# Side-chain recognition between a minibinder and a Bacillales SHSP domain-containing protein

The binder covers a largely hydrophobic surface with two parts: a helical stretch rich in aromatic side chains, and a neighbouring group of strands and loops. Acidic residues lie among both. This surface belongs to an SHSP (small heat shock protein) domain-containing protein from Bacillales, and the sequence used here may represent just one domain of it.

Target sequence: MQDYQHGSQMNEVEKFDEWVKKFFLDPETCALDHQLFSIDIYENDDEYMVEAVLENHDVEDIKVCLSDNELSIIVDEAHKPFIDNKADTTPSQRNIPFPFSICTRRITAEFSNPILVIRIHKFSPGKKAEDINIE

The minibinder has 65 residues and meets the target with two helices.

Starting design: MSRRRRNLLRIFLSMINIAIRYAEDMIYVVRARGPEANKEDIEKLERKLAEFRTFKAKIEAELAQ

Co-folded model of the target and the binder:
Amino acid sequence: MQDYQHGSQMNEVEKFDEWVKKFFLDPETCALDHQLFSIDIYENDDEYMVEAVLENHDVEDIKVCLSDNELSIIVDEAHKPFIDNKADTTPSQRNIPFPFSICTRRITAEFSNPILVIRIHKFSPGKKAEDINIE
Amino acid sequence: MSRRRRNLLRIFLSMINIAIRYAEDMIYVVRARGPEANKEDIEKLERKLAEFRTFKAKIEAELAQ
Repeated sequence: MQDYQHGSQMNEVEKFDEWVKKFFLDPETCALDHQLFSIDIYENDDEYMVEAVLENHDVEDIKVCLSDNELSIIVDEAHKPFIDNKADTTPSQRNIPFPFSICTRRITAEFSNPILVIRIHKFSPGKKAEDINIE
Repeated sequence: MSRRRRNLLRIFLSMINIAIRYAEDMIYVVRARGPEANKEDIEKLERKLAEFRTFKAKIEAELAQ
């Protein structure tokens, strides 16, 4: 295989094509997610924004994780006051795959009960991180 | 249409708009490198872009109902 044809430009086009197949050819992943906490995704000229509505949670229940192109919101359900069954304490998780790498972008998270807002800057570089501090 | 399906379609629409803008930016970058050597990548991206625009229009029509 020729390395020239698989340079940096080839890798980004291939990653985009794989994202298309995963996101649009596997609607069961997205359909099953509608049973979890609500999210909305927005874009403006400078940022992508992900908003999650996390009723009956404190910031200590929430973890925001990052992989190369995937943002994960993990919510500990053990502290809900009306749950008697420990089997129902499995964390809720939403995974949001982007069609490009986000791990090197500036990312911030802020929780203003009950709204978690995650901002991903389009143009500002950030330090590579797997966990995002929530303010 | 159910509230859950409407919300799912809005998430899909947001992600497809993000994907369209990204594909347009990639086409611009690849063309700026110039010559015919990148023609297959541009054609692949343009096909995906046309598919996304078709899918976007279908989602928008359903949400307008």

All structures and binding effects described here are computed predictions, and experiments might give different results. Each variant is made from the incumbent, meaning the best design so far, and is compared with it. Mutations are carried forward only when a variant becomes the incumbent.

1. The mutation A19L enlarges a residue on the binder's first helix, where Ala19 rests against the target's Phe16, Trp19 and Pro99. The variant ranks far lower than the starting design. The model cannot place it on the target with confidence, so its contacts are unknown. A likely reason is that the surrounding rings leave room for a methyl group but not for a branched leucine.

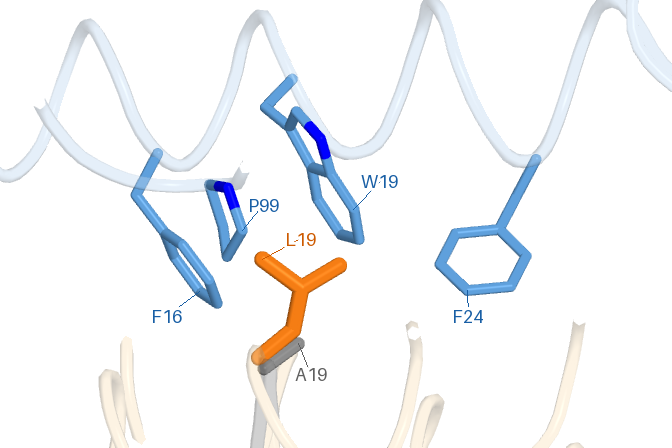
The A19L variant is laid onto the earlier design's pose, with the old side chain in gray, the new one in orange and target Phe16, Trp19, Phe24 and Pro99 in blue. Each close-up shows one of several predicted models, with close polar atoms joined by dashes; a bond that most other predictions lack is treated as absent in the text.

2. On the binder's second helix, K48Y replaces a lysine that forms a salt bridge with target Asp17. The change is predicted to be beneficial, and this variant becomes the incumbent. The binder's new Tyr48 hydrogen-bonds to Asp17 and lies against that residue and the target's Phe16 and Val20. Tyrosine probably suits this mixed patch because it keeps a polar link to the acid while covering hydrophobic surface.

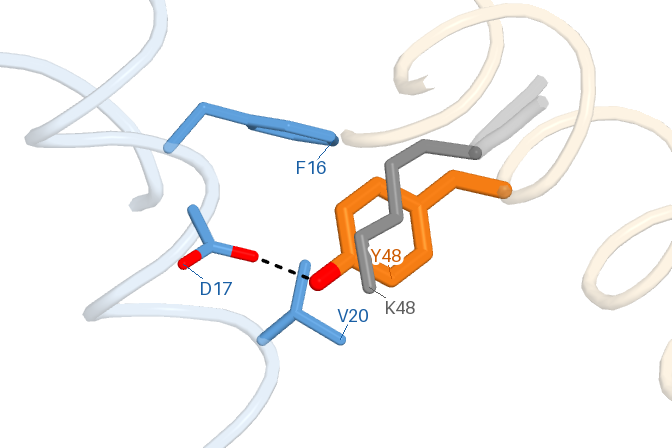
K48Y is shown with target Phe16, Asp17 and Val20.

3. Y48N puts asparagine in place of that same tyrosine, which spans target Phe16, Asp17 and Val20. By the model, the variant is far less likely to bind. No reliable bound arrangement emerges. Asparagine can form hydrogen bonds, but it presumably lacks the reach and nonpolar surface needed here.

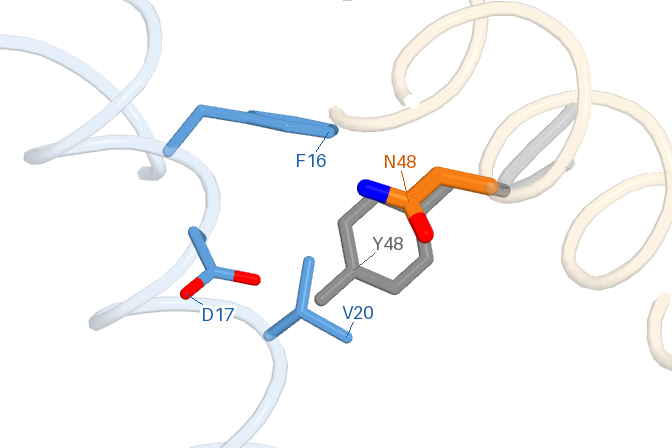
Y48N is overlaid on the earlier design's pose, beside target Phe16, Asp17 and Val20.

4. R4Q and Y48F are made together. Binder Arg4 hydrogen-bonds to the backbone of target Asp33 and touches His34, while binder Tyr48 contacts target Phe16 and Val20 and hydrogen-bonds to Asp17. The pair comes out far behind in the prediction, and its position on the target is uncertain. Phenylalanine lacks tyrosine's hydroxyl, and glutamine lacks arginine's charge and length. Either loss, or both, could be responsible.

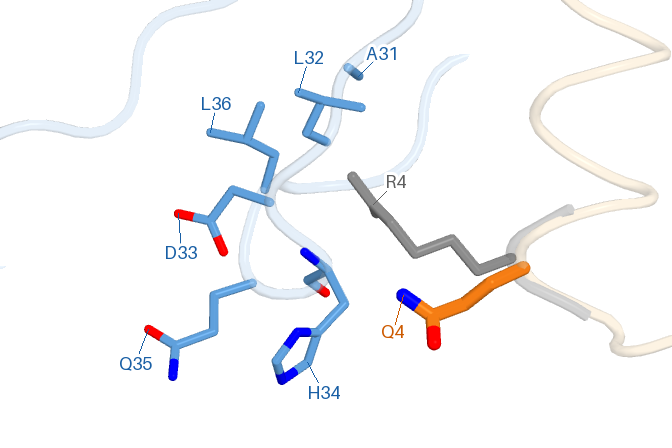
R4Q is superimposed on the earlier design's pose, near target residues Ala31 through Leu36.

5. I11Y introduces an aromatic ring on the first helix, where binder Ile11 touches the target's strand residue Ile39. The modelled interaction gets stronger, making this the incumbent, with both K48Y and I11Y. Tyr11 contacts target Cys30 and Ile41, although binder Met26 and Leu45 lose their respective contacts with target Glu12 and Val13. The longer side chain may fill space beside the strand that isoleucine cannot reach.

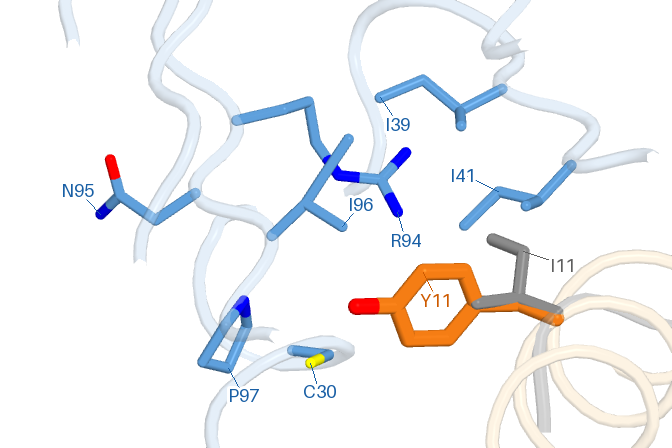
I11Y appears among target residues including Cys30, Ile39, Ile41 and Ile96.

6. In R10Y, tyrosine replaces a binder arginine that is salt-bridged to target Asp40. The mutation is predicted to be neutral, so the incumbent stays. Tyr10 finds no consistent partner on the target. The lost ion pair apparently contributes little, as is common when water competes for both charges.

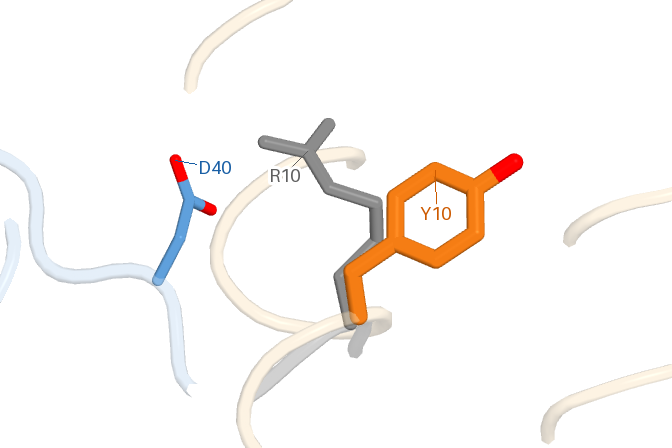
R10Y is drawn with target Asp40.

7. R21D reverses a charge on the first helix, where binder Arg21 pairs with target Glu43 but also lies near the positive Lys122. The variant ranks about level with the incumbent and is not kept. Asp21 now sits close to the like charge of Glu43. Elsewhere, binder Asn7 gains a hydrogen bond to target Asp40, and binder Tyr11 and Met26 reach target Ile96 and Glu12, respectively. These gains, with relief from the repulsion by Lys122, may offset the less favorable pairing.

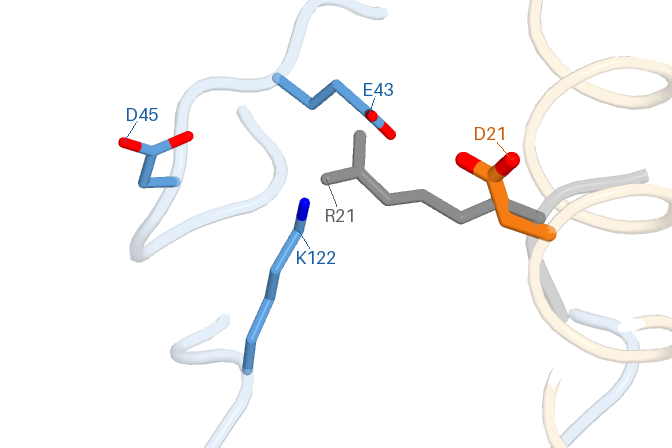
R21D is shown with target Glu43, Asp45 and Lys122.

8. Y11T shortens the binder tyrosine that lies against target Cys30 and Ile41. The change is predicted to be deleterious. Thr11 only grazes target His34, Ile39 and Ile41, and binder Leu8 loses contact with target Ala31, though binder Met26 regains target Glu12. Threonine seems too small to fill the site.

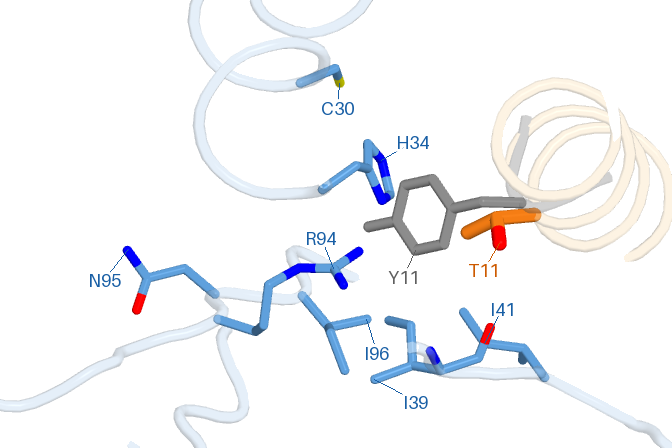
Y11T is seen among target residues including Cys30, His34, Ile39 and Ile41.

9. F12R and F55A remove one aromatic ring from each binder helix. Phe12 contacts target Phe23 and Pro27, and Phe55 contacts target Phe23 and Phe24. This variant comes out ahead in the prediction, and both mutations join the incumbent. Arg12 keeps both neighbours and adds a hydrogen bond to the backbone of Phe23, while Ala55 only brushes Phe24. Binder Tyr11, Glu51 and Phe52 gain contacts with target Ile96, Phe24 and Trp19, respectively, and binder Met15 loses target Phe23. The new hydrogen bond or reduced crowding could explain the gain, but neither mutation is tested alone.

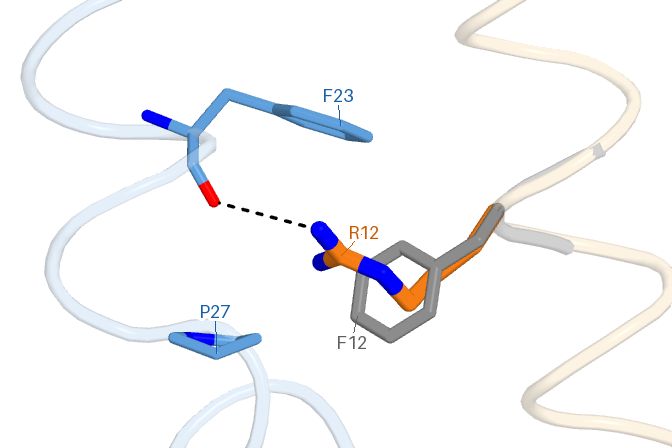
F12R is shown with target Phe23 and Pro27.

10. I18L changes the branching of binder Ile18, which sits against the target's own Tyr48, Pro99 and Phe100. The modelled interaction gets weaker. Leu18 keeps these partners and adds target Phe98, but binder Met15 loses Phe98 and binder Glu51 loses target Phe24. Leucine may displace its neighbour, which suggests that shape matters here even at equal size.

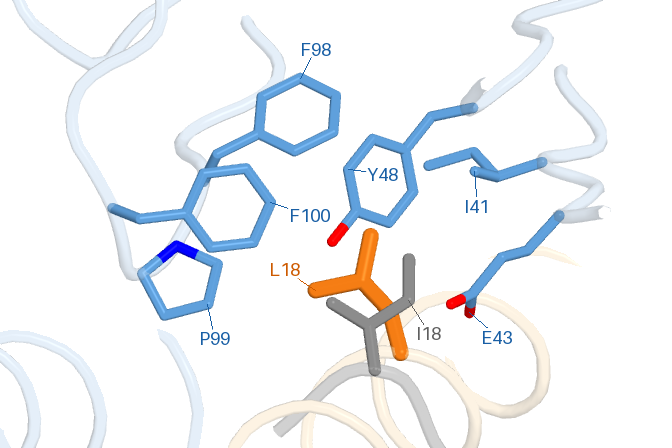
I18L appears with target residues including Tyr48, Phe98, Pro99 and Phe100.

11. E51R swaps acid for base on the second helix, where binder Glu51 leans on target Phe24. The ranking is essentially unchanged, and glutamate is retained. Arg51 touches the same ring, and binder Tyr11 picks up target His34. The contact probably relies on the aliphatic stem common to both side chains, whatever their charge.

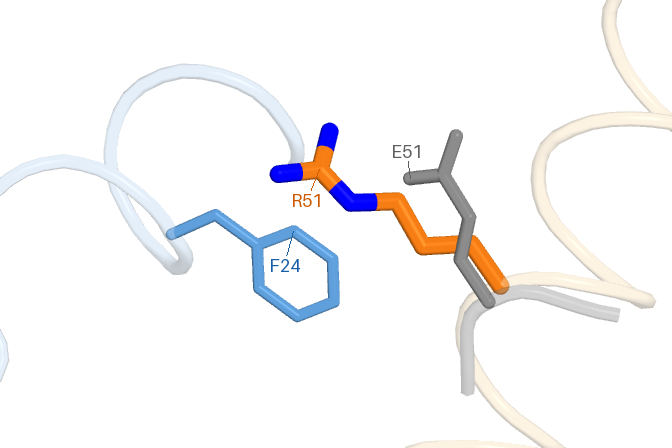
E51R is drawn beside target Phe24.

12. Y11F removes the hydroxyl from binder Tyr11, which in the incumbent contacts target Ile39, Ile41 and Ile96. The variant ranks lower. Phe11 keeps Ile41 and Ile96 but trades Ile39 for target Phe23. Binder Arg12, Ser14 and Met15 lose packing against target Phe23, Ile41 and Trp19, respectively, while binder Met15 and Ile16 make other contacts. The hydroxyl may help orient the ring, but no hydrogen bond from it is seen, so the contacts do not fully explain the preference.

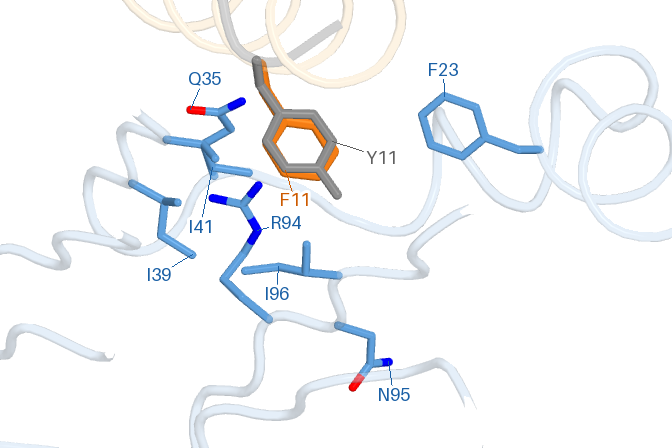
Y11F is shown among target residues including Phe23, Ile39, Ile41 and Ile96.

13. Y11M is combined with R33Q. Binder Tyr11 lies against target Ile39, Ile41 and Ile96, whereas binder Arg33 scarcely reaches target Gln5. Together the mutations are predicted to be strongly deleterious. Met11 retains only Ile39, and Gln33 hydrogen-bonds to target Gln9. Among other shifts, binder Arg12 loses its hydrogen bond to the target backbone. Poorer packing at position 11 would fit the other variants there, though R33Q may also contribute.

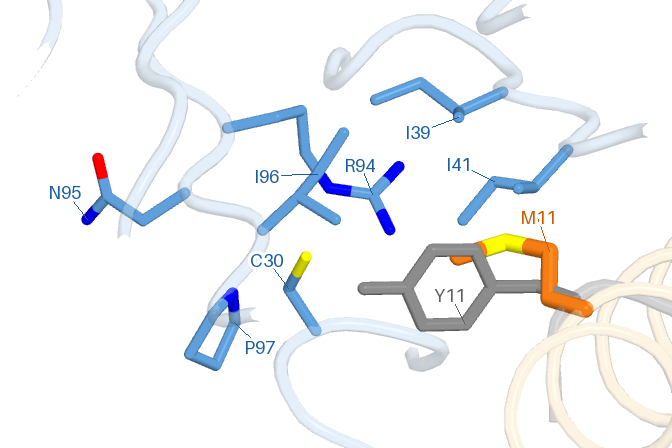
Y11M appears with target residues including Cys30, Ile39, Ile41 and Ile96.

14. E36G alters the loop between the binder's helices, where Glu36 has no persistent contact with the target. By the model, the variant is about as likely to bind as the incumbent, which stays in place. Gly36 makes no lasting contact either, as expected for a position outside the interface. Binder Glu51 loses target Phe24 at no evident cost.

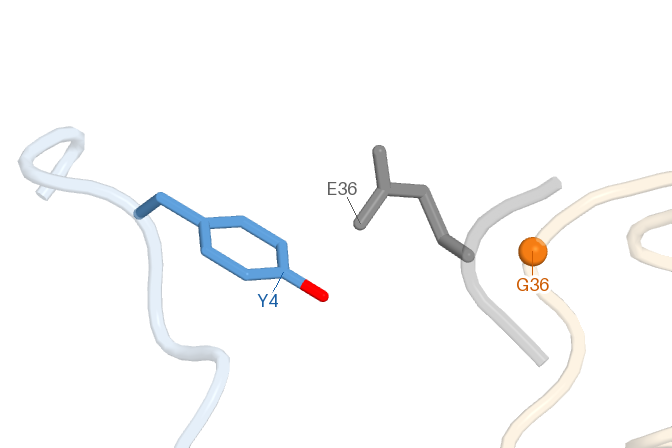
E36G is drawn with target Tyr4.

15. I16E and Y22W both alter the first helix. Binder Ile16 touches target Phe23, and binder Tyr22 spans target Phe16, Pro99 and Phe100. The modelled interaction gets much weaker. Glu16 meets target Phe24 instead, and Trp22 keeps Phe16 and Phe100 but loses Pro99. Binder Arg12 also loses its hydrogen bond and packing with target Phe23, and binder Met15 loses target Phe98. A charge beside aromatic rings, a bulkier residue at position 22, or both may unsettle the helix.

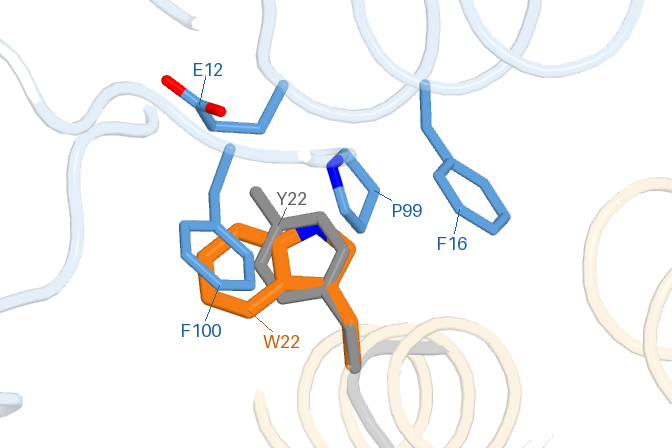
Y22W is shown with target Glu12, Phe16, Pro99 and Phe100.

16. F52V trims a second-helix residue whose ring lies against target Trp19, Val20, Phe23 and Phe24. The variant comes out behind in the prediction. Val52 reaches only Val20 and Phe24. Target Pro99 exchanges binder Tyr22 for Ala19 as a partner, and binder Met15 gains target Ile96. Valine is hydrophobic, but probably too short to cover this aromatic patch.

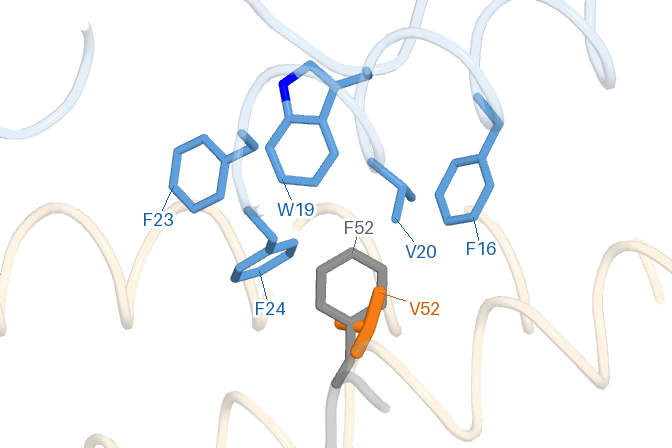
F52V appears with target Phe16, Trp19, Val20, Phe23 and Phe24.

The best design of the series is variant 9, which carries I11Y, F12R, K48Y and F55A. It ranks far higher than the starting design, and its interface is predicted with confidence.

Final design: MSRRRRNLLRYRLSMINIAIRYAEDMIYVVRARGPEANKEDIEKLERYLAEFRTAKAKIEAELAQ

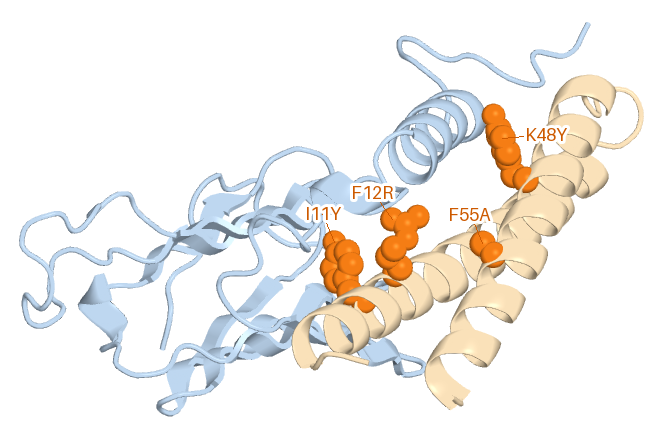
The final complex is shown with the target in pale blue, the binder in pale orange and the side chains that differ from the start as orange spheres.

Along the target's strands and loops, the predictions favor tyrosine at binder position 11, against target Ile39, Ile41 and Ile96, over isoleucine, threonine or even phenylalanine. They prefer isoleucine to leucine at position 18, beside target Pro99 and Phe100. Binder Asn7 and Ser14 hydrogen-bond to the strand backbone, and Met15 and Tyr22 bridge the two parts of the surface, although none of these is tested alone.

Along the target's helix, the predictions favor a small residue at binder position 19 and a broad aromatic ring at 52. At 48 they favor tyrosine, which covers target Phe16 and Val20 while hydrogen-bonding to Asp17. Arginine at 12 and alanine at 55 are supported as a pair. Binder positions 10, 21, 36 and 51 tolerate the charge changes tried, which suggests that fit counts for more than these charges. By the model, the changes to avoid are adding bulk at 19, shrinking 11, 48 or 52, and the combinations R4Q with Y48F, Y11M with R33Q, and I16E with Y22W.